A lone phenylalanine, the only aromatic residue in the site, sat among prolines, aliphatic side chains and a neighbouring lysine on the target, the YrdC-like domain of threonylcarbamoyl-AMP synthase from Schizosaccharomyces pombe. A 92-residue minibinder met this surface mainly through its third and fourth helices.

Target sequence: RSALENAANILRNTDYPVAFPTETVYGLGADARRTEAVLSIYKAKNRPADNPLIVHVASLDQLRRLLLSAYPKAKSEVKNQAHDSEEIIPKVYLPLIKKFWPGPLSILLPVVDEANPPVSPIVTAGQKTFAVRMPQHPVALALISISDSPLAAPSANASTRPSPTLAKHVYNDLQGKIPLILDGGACGVGVESTVVNGLCDPPVILRPGGI

Starting binder: MSREEKFRRVAELLSPSLSDEGKEERQEEAADILVDLFVGEGADFDEVVRSIYRRFDELYPEYGGDEEKRRIFSRRLVEVLLLYIEEEDRRR

The predicted pose of the binder on its target:
């Protein structure tokens, strides 16, 4: 029916990626939980699957469900002792994400159980953490929400090409390689998110935006 | 102060060359500047963070390859962001 409904169906029911706008650049997204879907991103971009990807969520509730799906049962049993910290998102992040999400802030989350990771190991590139962001774009939020799929998404350009800010850039780079581009108009200036590692004490910025 | 002067001042206040003596007062001043940038001028989060780092790199080029000094600066910036959030919440 709508382009959003078609894109969400592709993300849920196939391994193909979909290009979509954000407030910074167009991303090429696939369900972060499914390895073959994530691999299709690299195939379309003609680049090796050796760098971690940022996971995009549409709500804190979706993020919490993702984290809970991968936590060991011992974590579930402990929640009664830490019910005042019912929050599975590490507490250090709560002020930052309450203030700056949706927006260009990414946070590092742990892979608590490597045997049951919350996202495909391809997303983490074998690391014990993964980065998550809630993008500030109505098309991106709608796509992620309707598909109920946390999206691993690098920029939607062919390898070595500039990050795209228009749907036509994505088309010129990836036409014939992906089934759908959601055209949300021009993105803003292509500035990557700031990544915070709150898993260390004290917390630290790993990468300021735009570096 | 201009916006650029505010970014420069925050970078100076968080300099890794400064000891922890007087850190709380410096962080309070930096947080007040962040309130002015975010609330008073409506500056974007990514612009503020990126611009502060740019001024830090300009002021302290000797730290370009110094991972420990850059880490100290980065920690102090997160601390000031958190203090800014606390200060903004109190004003409500």
């Amino acid at each position: 029916r709508s382009a959003l409904e078609n894109a969400a169906n592709i993300l849920r029911n196939t391994d193909y990626p979909v290009a979509f706008p954000t407030e910074t650049v167009y991303g090429l997204g696939a369900d972060a939980r499914r390895t073959e879907a994530v691999l299709s991103i690299y195939k379309a971009k003609n680049r090796p699957a050796d760098n971690p990807l940022i996971v995009h969520v549409a709500s804190l509730d979706q993020l919490r469900r993702l984290l809970l799906s991968a936590y060991p049962k011992a974590k579930s049993e402990v929640k009664n002792q830490a019910h005042d910290s019912e929050e599975i998102i590490p507490k250090v992040y709560l002020p930052l994400i309450k203030k700056f999400w949706p927006g260009p802030l990414s946070i590092l989350l742990p892979v608590v159980d490597e045997a049951n990771p919350p996202v495909s190991p391809i997303v983490t590139a074998g690391q014990k953490t993964f980065a998550v962001r809630m993008p500030q774009h109505p098309v991106a939020l709608a796509l992620i929400s309707i598909s109920d799929s946390p999206l691993a998404a690098p920029s939607a350009n062919a390898s070595t090409r500039p990050s795209p800010t228009l749907a036509k850039h994505v088309y010129n780079d990836l036409q014939g390689k992906i089934p759908l581009i959601l055209d949300g108009g021009a993105c803003g200036v292509g500035v990557e998110s700031t990544v915070v590692n709150g898993l260390c004490d004290p917390p630290v910025i790993l990468r300021p935006g735009g570096i | 102060m201009s916006r650029e002067e505010k970014f420069r001042r925050v970078a100076e206040l968080l300099s890794p060359s400064l000891s922890d003596e007087g850190k709380e007062e410096r962080q309070e001043e930096a947080a007040d500047i962040l309130v002015d940038l975010f609330v008073g001028e409506g500056a974007d989060f990514d612009e503020v963070v990126r611009s502060i780092y740019r001024r830090f790199d300009e002021l302290y080029p000797e730290y370009g390859g110094d991972e420990e000094k850059r880490r100290i600066f980065s920690r102090r910036l997160v601390e000031v962001l958190l203090l800014y959030i606390e200060e903004e919440d109190r004003r409500r």

Every structure and effect on binding here came from computation, not experiment. Each mutant was made from, and compared with, the best design so far, called the template.

## Mutant 1: position 71

The first substitution was arginine 71 to aspartate, in helix 4, where the arginine lay against the target's Val204. With this change, predicted binding went up, and the mutant became the template. Asp71 hardly reached Val204, but the binder's Arg75 gained a hydrogen bond to the backbone of target Pro202. Replacing a positive charge one turn away with a negative one may have helped position Arg75.

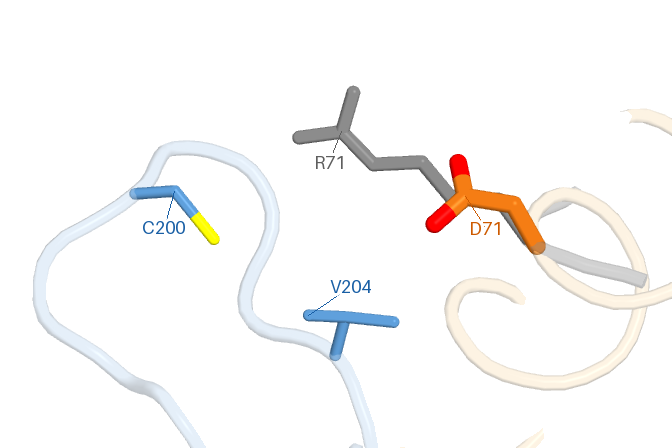
Arginine 71 (gray) to aspartate (orange), with the target's Cys200 and Val204 in blue. These views use one predicted model apiece and draw its polar contacts as dashes; the text counts only contacts that most of the models share.

## Mutant 2: position 53

Tyrosine 53 to phenylalanine removed the hydroxyl from a helix 3 ring resting on the target's Ile205 and Pro208. One would expect this variant to bind about as tightly as the template, which was kept. Phe53 touched the same pair, suggesting that the ring mattered more than its hydroxyl.

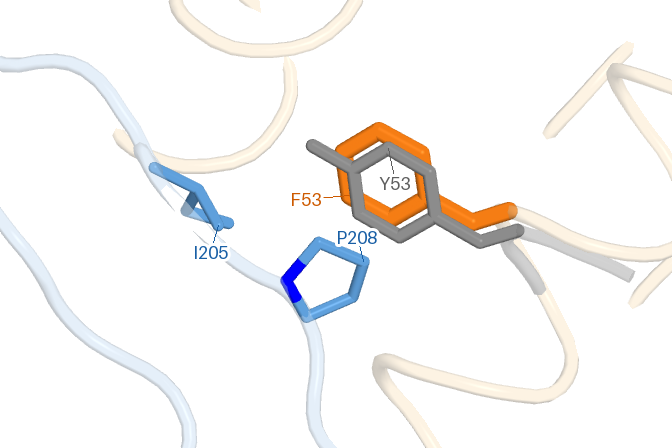
Tyrosine 53 to phenylalanine, beside target Ile205 and Pro208.

## Mutant 3: position 49

Valine 49 to serine altered a helix 3 residue that only grazed the target's Thr194, Ile205 and Pro208. This binder was a far weaker predicted hit, and could not be placed reliably on the target. Valine may have sealed a nonpolar gap where a hydroxyl was costly to bury, though its light contacts alone did not explain so large a loss.

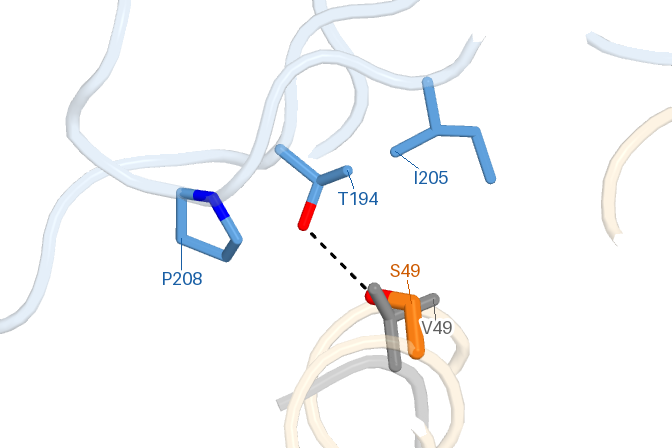
Valine 49 to serine, with target Thr194, Ile205 and Pro208.

## Mutant 4: positions 46, 50 and 75

Aspartate 46 to asparagine and arginine 50 to phenylalanine, in helix 3, came with arginine 75 to glutamine. On the target, Asp46 had touched Pro104, Arg50 had brushed Val189, Val191 and Gly209, and Arg75 had contacted Pro202 and Val204. Checked in silico, the set looked like a wash and was not kept.

Asn46 gained hydrogen bonds to target Thr194 and the backbone of Val191 and Glu192, and Phe50 settled on Val191, while Gln75 lacked the bond to Pro202. Gains and losses may have cancelled.

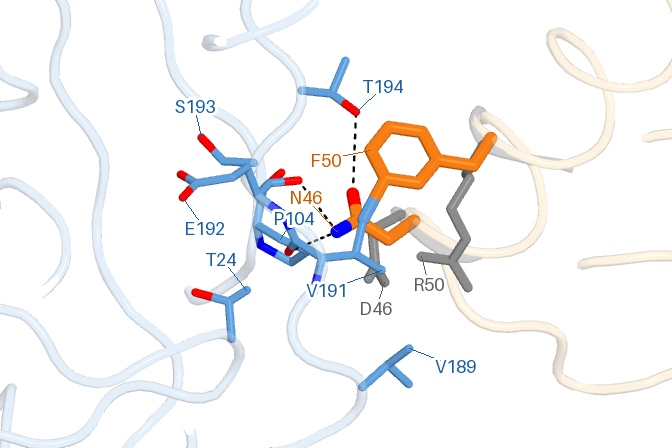
Aspartate 46 to asparagine and arginine 50 to phenylalanine, near target Pro104 and Val191 through Thr194.

## Mutant 5: positions 46 and 82

Aspartate 46 to asparagine, beside target Pro104, was paired with leucine 82 to phenylalanine, where helix 4 met target Pro95 and Leu96. With both made, modelled binding went down. Asn46 hydrogen-bonded to the target's Glu192 backbone and Thr194, and Phe82 additionally reached its Val92. The extra contacts did not explain the loss, although the ring may have been too bulky.

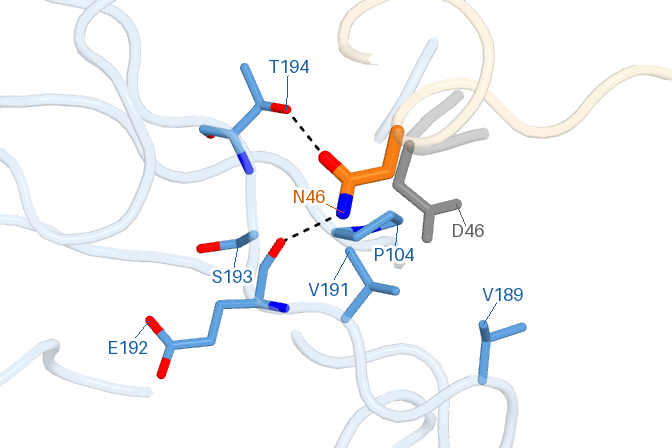
Aspartate 46 to asparagine, with target Pro104, Glu192, Ser193 and Thr194.

## Mutant 6: position 45

Phenylalanine 45 to leucine shrank a helix 3 side chain nestled among the target's Phe100, Pro104, Leu105 and Thr194. The variant was expected to bind more weakly than the template. Leu45 lost Pro104, and new contacts elsewhere, including a hydrogen bond from binder Tyr53 to the target's Ile205 backbone, did not compensate. Leucine probably filled this patch less fully.

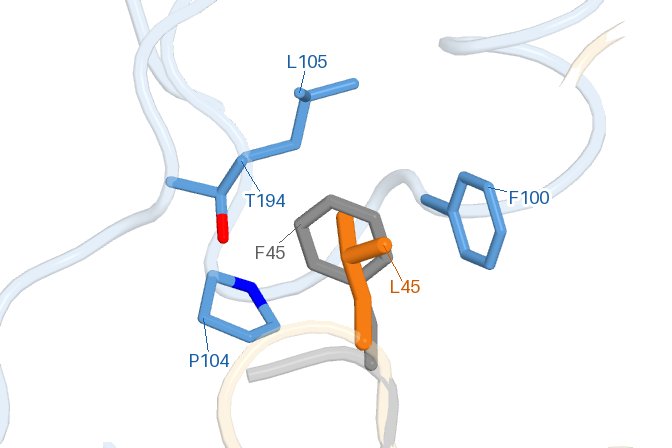
Phenylalanine 45 to leucine, among target Phe100, Pro104, Leu105 and Thr194.

## Mutant 7: position 75

Arginine 75 to glutamine now came alone, replacing the side chain that lay on target Pro202 and Val204 and bonded to the proline's backbone. By prediction, this binder was probably a weaker hit. Gln75 kept the packing but lost the hydrogen bond, a plausible cost, even though binder Asp46 gained one to target Thr194.

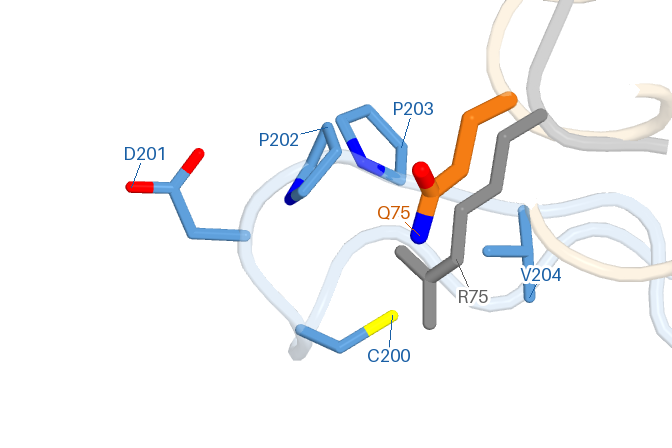
Arginine 75 to glutamine, along target Cys200 through Val204.

## Mutant 8: positions 45 and 82

Phenylalanine 45 to leucine and leucine 82 to phenylalanine exchanged the side chains facing the target's Phe100 patch and its Pro95 and Leu96. In silico, the swap looked like a downgrade. Both positions kept their partners, so the fault may have lain in shape. Each substitution had already appeared in a weaker mutant, and combining them brought no rescue.

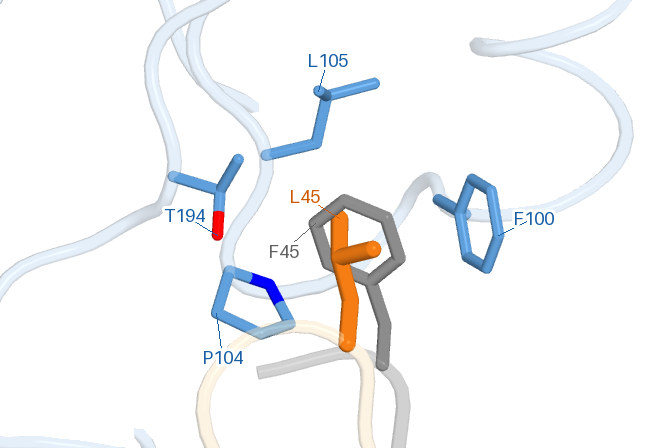
Phenylalanine 45 to leucine, against target Phe100, Pro104, Leu105 and Thr194.

## Mutant 9: positions 46, 50 and 84

This mutant combined aspartate 46 to phenylalanine, arginine 50 to valine and tyrosine 84 to tryptophan. Asp46 had touched target Pro104, Arg50 had skimmed nearby loops, and Tyr84, in helix 4, had leaned on target Lys99 and Phe100. With all three made, computed binding fell sharply, and no dependable pose emerged. The larger rings may have crowded the interface, but no single substitution could be blamed.

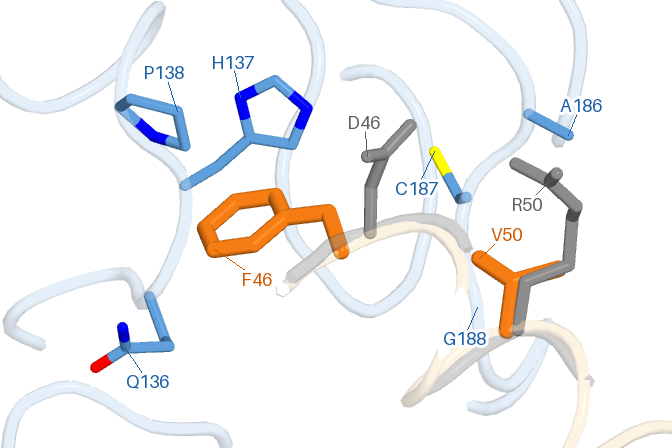
Aspartate 46 to phenylalanine and arginine 50 to valine, with the old binder overlaid on the new pose near target Gln136, His137 and Cys187.

## Mutant 10: positions 74, 82 and 88

Helix 4 received serine 74 to asparagine, leucine 82 to isoleucine and glutamate 88 to tyrosine. On the target, Ser74 had grazed Val204 and Ile205, Leu82 had covered Pro95 and Leu96, and Glu88 had formed a salt bridge with Lys99. One would expect far weaker binding from this variant. Its placement was uncertain, leaving the removed charge, extra bulk at 74 and altered branching at 82 all as possible causes.

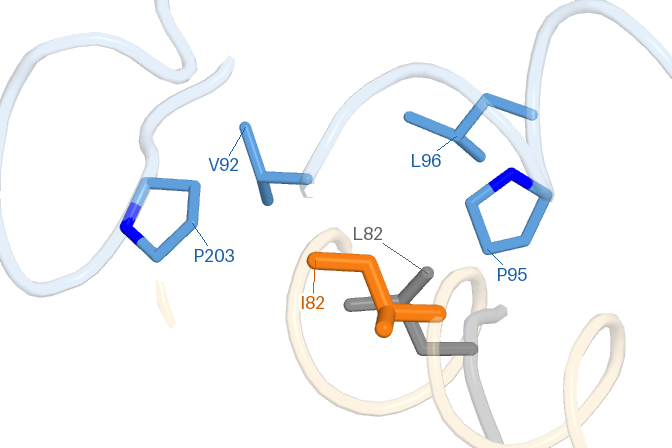
Leucine 82 to isoleucine, with target Val92, Pro95, Leu96 and Pro203.

## Mutant 11: positions 74, 85 and 87

Serine 74 to aspartate, near target Ile205, accompanied isoleucine 85 to arginine and glutamate 87 to arginine in the same helix. Ile85 had sat against target Pro95, Leu96 and Lys99, while Glu87 had no consistent partner. The binder was a much weaker predicted hit, with no trustworthy pose. Charges on nonpolar surface, including an arginine beside Lys99, were plausible culprits, though none was tested alone.

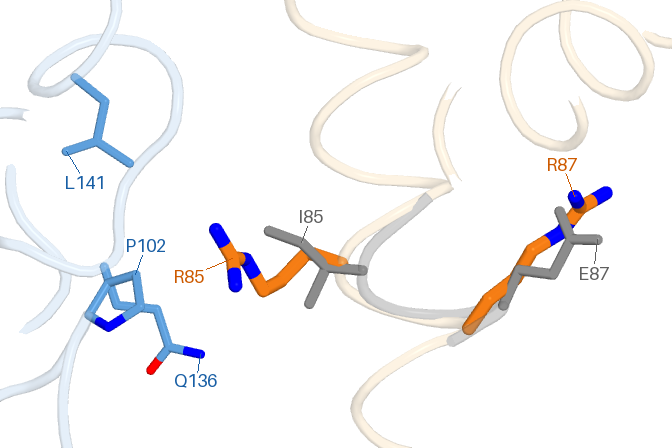
Isoleucine 85 and glutamate 87 to arginine, with the old binder overlaid on the new pose near target Pro102, Gln136 and Leu141.

## Mutant 12: positions 75 and 77

Arginine 75 to glutamine, facing target Pro202 and Val204, returned with leucine 77 to methionine, where helix 4 touched target Ile205. Checked computationally, the pair looked like an upgrade and became the template. Gln75 again lacked the hydrogen bond, Met77 stayed on Ile205, and binder Arg50 and Tyr53 reached target Gly210 and Ile211, respectively. Since glutamine alone had probably hurt, methionine likely supplied the gain, perhaps by fitting more flexibly around Ile205.

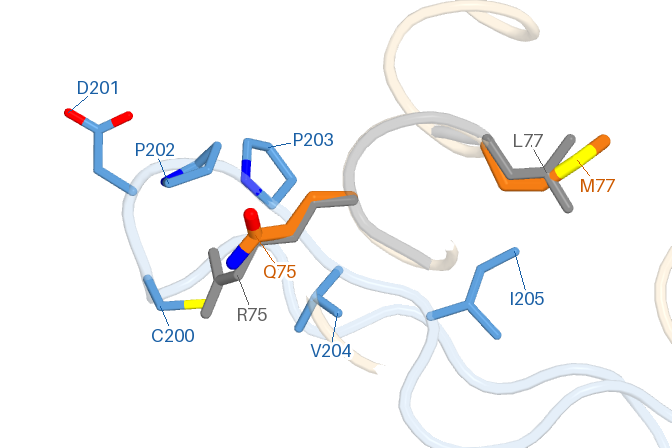
Arginine 75 to glutamine and leucine 77 to methionine, beside target Pro202, Val204 and Ile205.

## Mutant 13: positions 44, 45 and 50

Aspartate 44 to methionine joined phenylalanine 45 to leucine and arginine 50 to phenylalanine. Asp44, in a loop, had no stable contact, Phe45 had occupied the target's Phe100 patch, and Arg50 had touched its Gly210. With these made, predicted binding rose, and all three were carried forward.

Met44 reached target Pro104, Leu45 kept the ring's partners, and Phe50 spread over target Val191, Gly209 and Gly210. Binder Asp89 also gained a salt bridge to target Lys99. Leu45 alone had weakened an earlier template, so the added nonpolar cover from Met44, Phe50 or both seemed the likelier benefit.

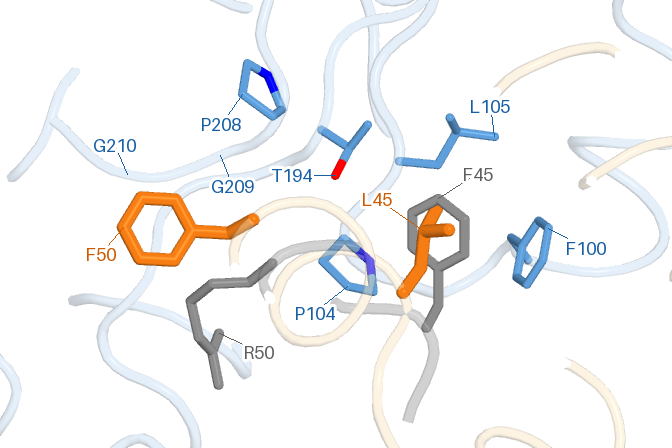
Phenylalanine 45 to leucine and arginine 50 to phenylalanine, with target Phe100, Pro104, Gly209 and Gly210.

## Mutant 14: positions 38, 75 and 81

The substitutions were phenylalanine 38 to methionine, in helix 2, with glutamine 75 to phenylalanine and leucine 81 to methionine, in helix 4. On the target, Phe38 had met Phe100, Gln75 had met Pro202 and Val204, and Leu81 had brushed Leu96, Phe100 and Ile205. The variant was expected to bind far more weakly.

Met38 scarcely reached Phe100, Phe75 traded Val204 for Pro203, and Met81 lay on Ile205. Binder Leu45 also lost target Pro104 and Thr194, suggesting that together the substitutions loosened the packing around Phe100.

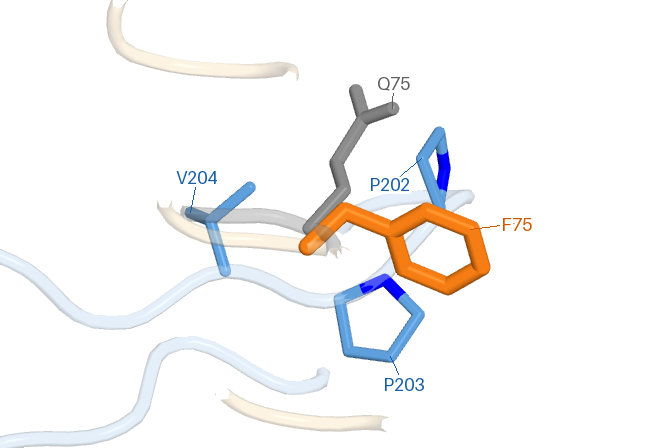
Glutamine 75 to phenylalanine, with target Pro202, Pro203 and Val204.

## What the predictions favored

Mutant 13 was the best design, predicted to bind far better than the start. It carried Met44, Leu45, Phe50, Asp71, Gln75 and Met77.

Final binder: MSREEKFRRVAELLSPSLSDEGKEERQEEAADILVDLFVGEGAMLDEVVFSIYRRFDELYPEYGGDEEKRDIFSQRMVEVLLLYIEEEDRRR

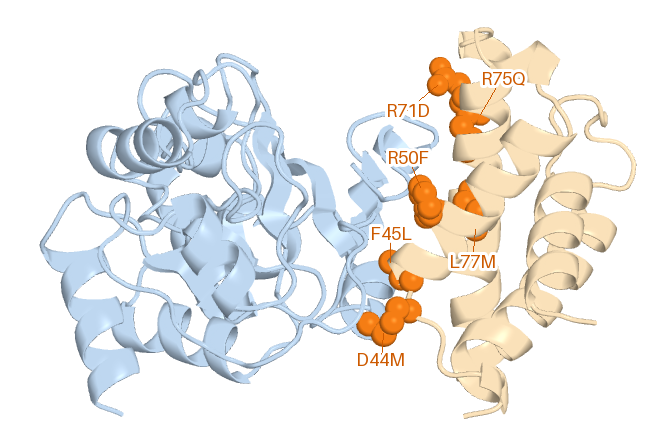
The final complex, with the target pale blue, the binder pale orange and the substituted side chains as orange spheres.

The predictions favored a broad nonpolar face with acidic residues at its edge. Binder Phe38, Met44 and Leu45 covered the target's Phe100 and Pro104, although phenylalanine beat leucine at 45 when compared alone. Val49, Phe50 and either aromatic ring tried at 53 covered the region around target Pro208. In helix 4, Met77 and Val78 met target Ile205, aliphatic Leu82 and Ile85 met Pro95 and Leu96, and Glu88 and Asp89 paired with Lys99. Aspartate was preferred to arginine at 71.

The predictions argued against serine at 49. Less certainly, since these substitutions came in groups, they also disfavored replacing Phe38, Leu82 or Glu88, adding rings at 46 or 75, and placing charge at 74 or 85.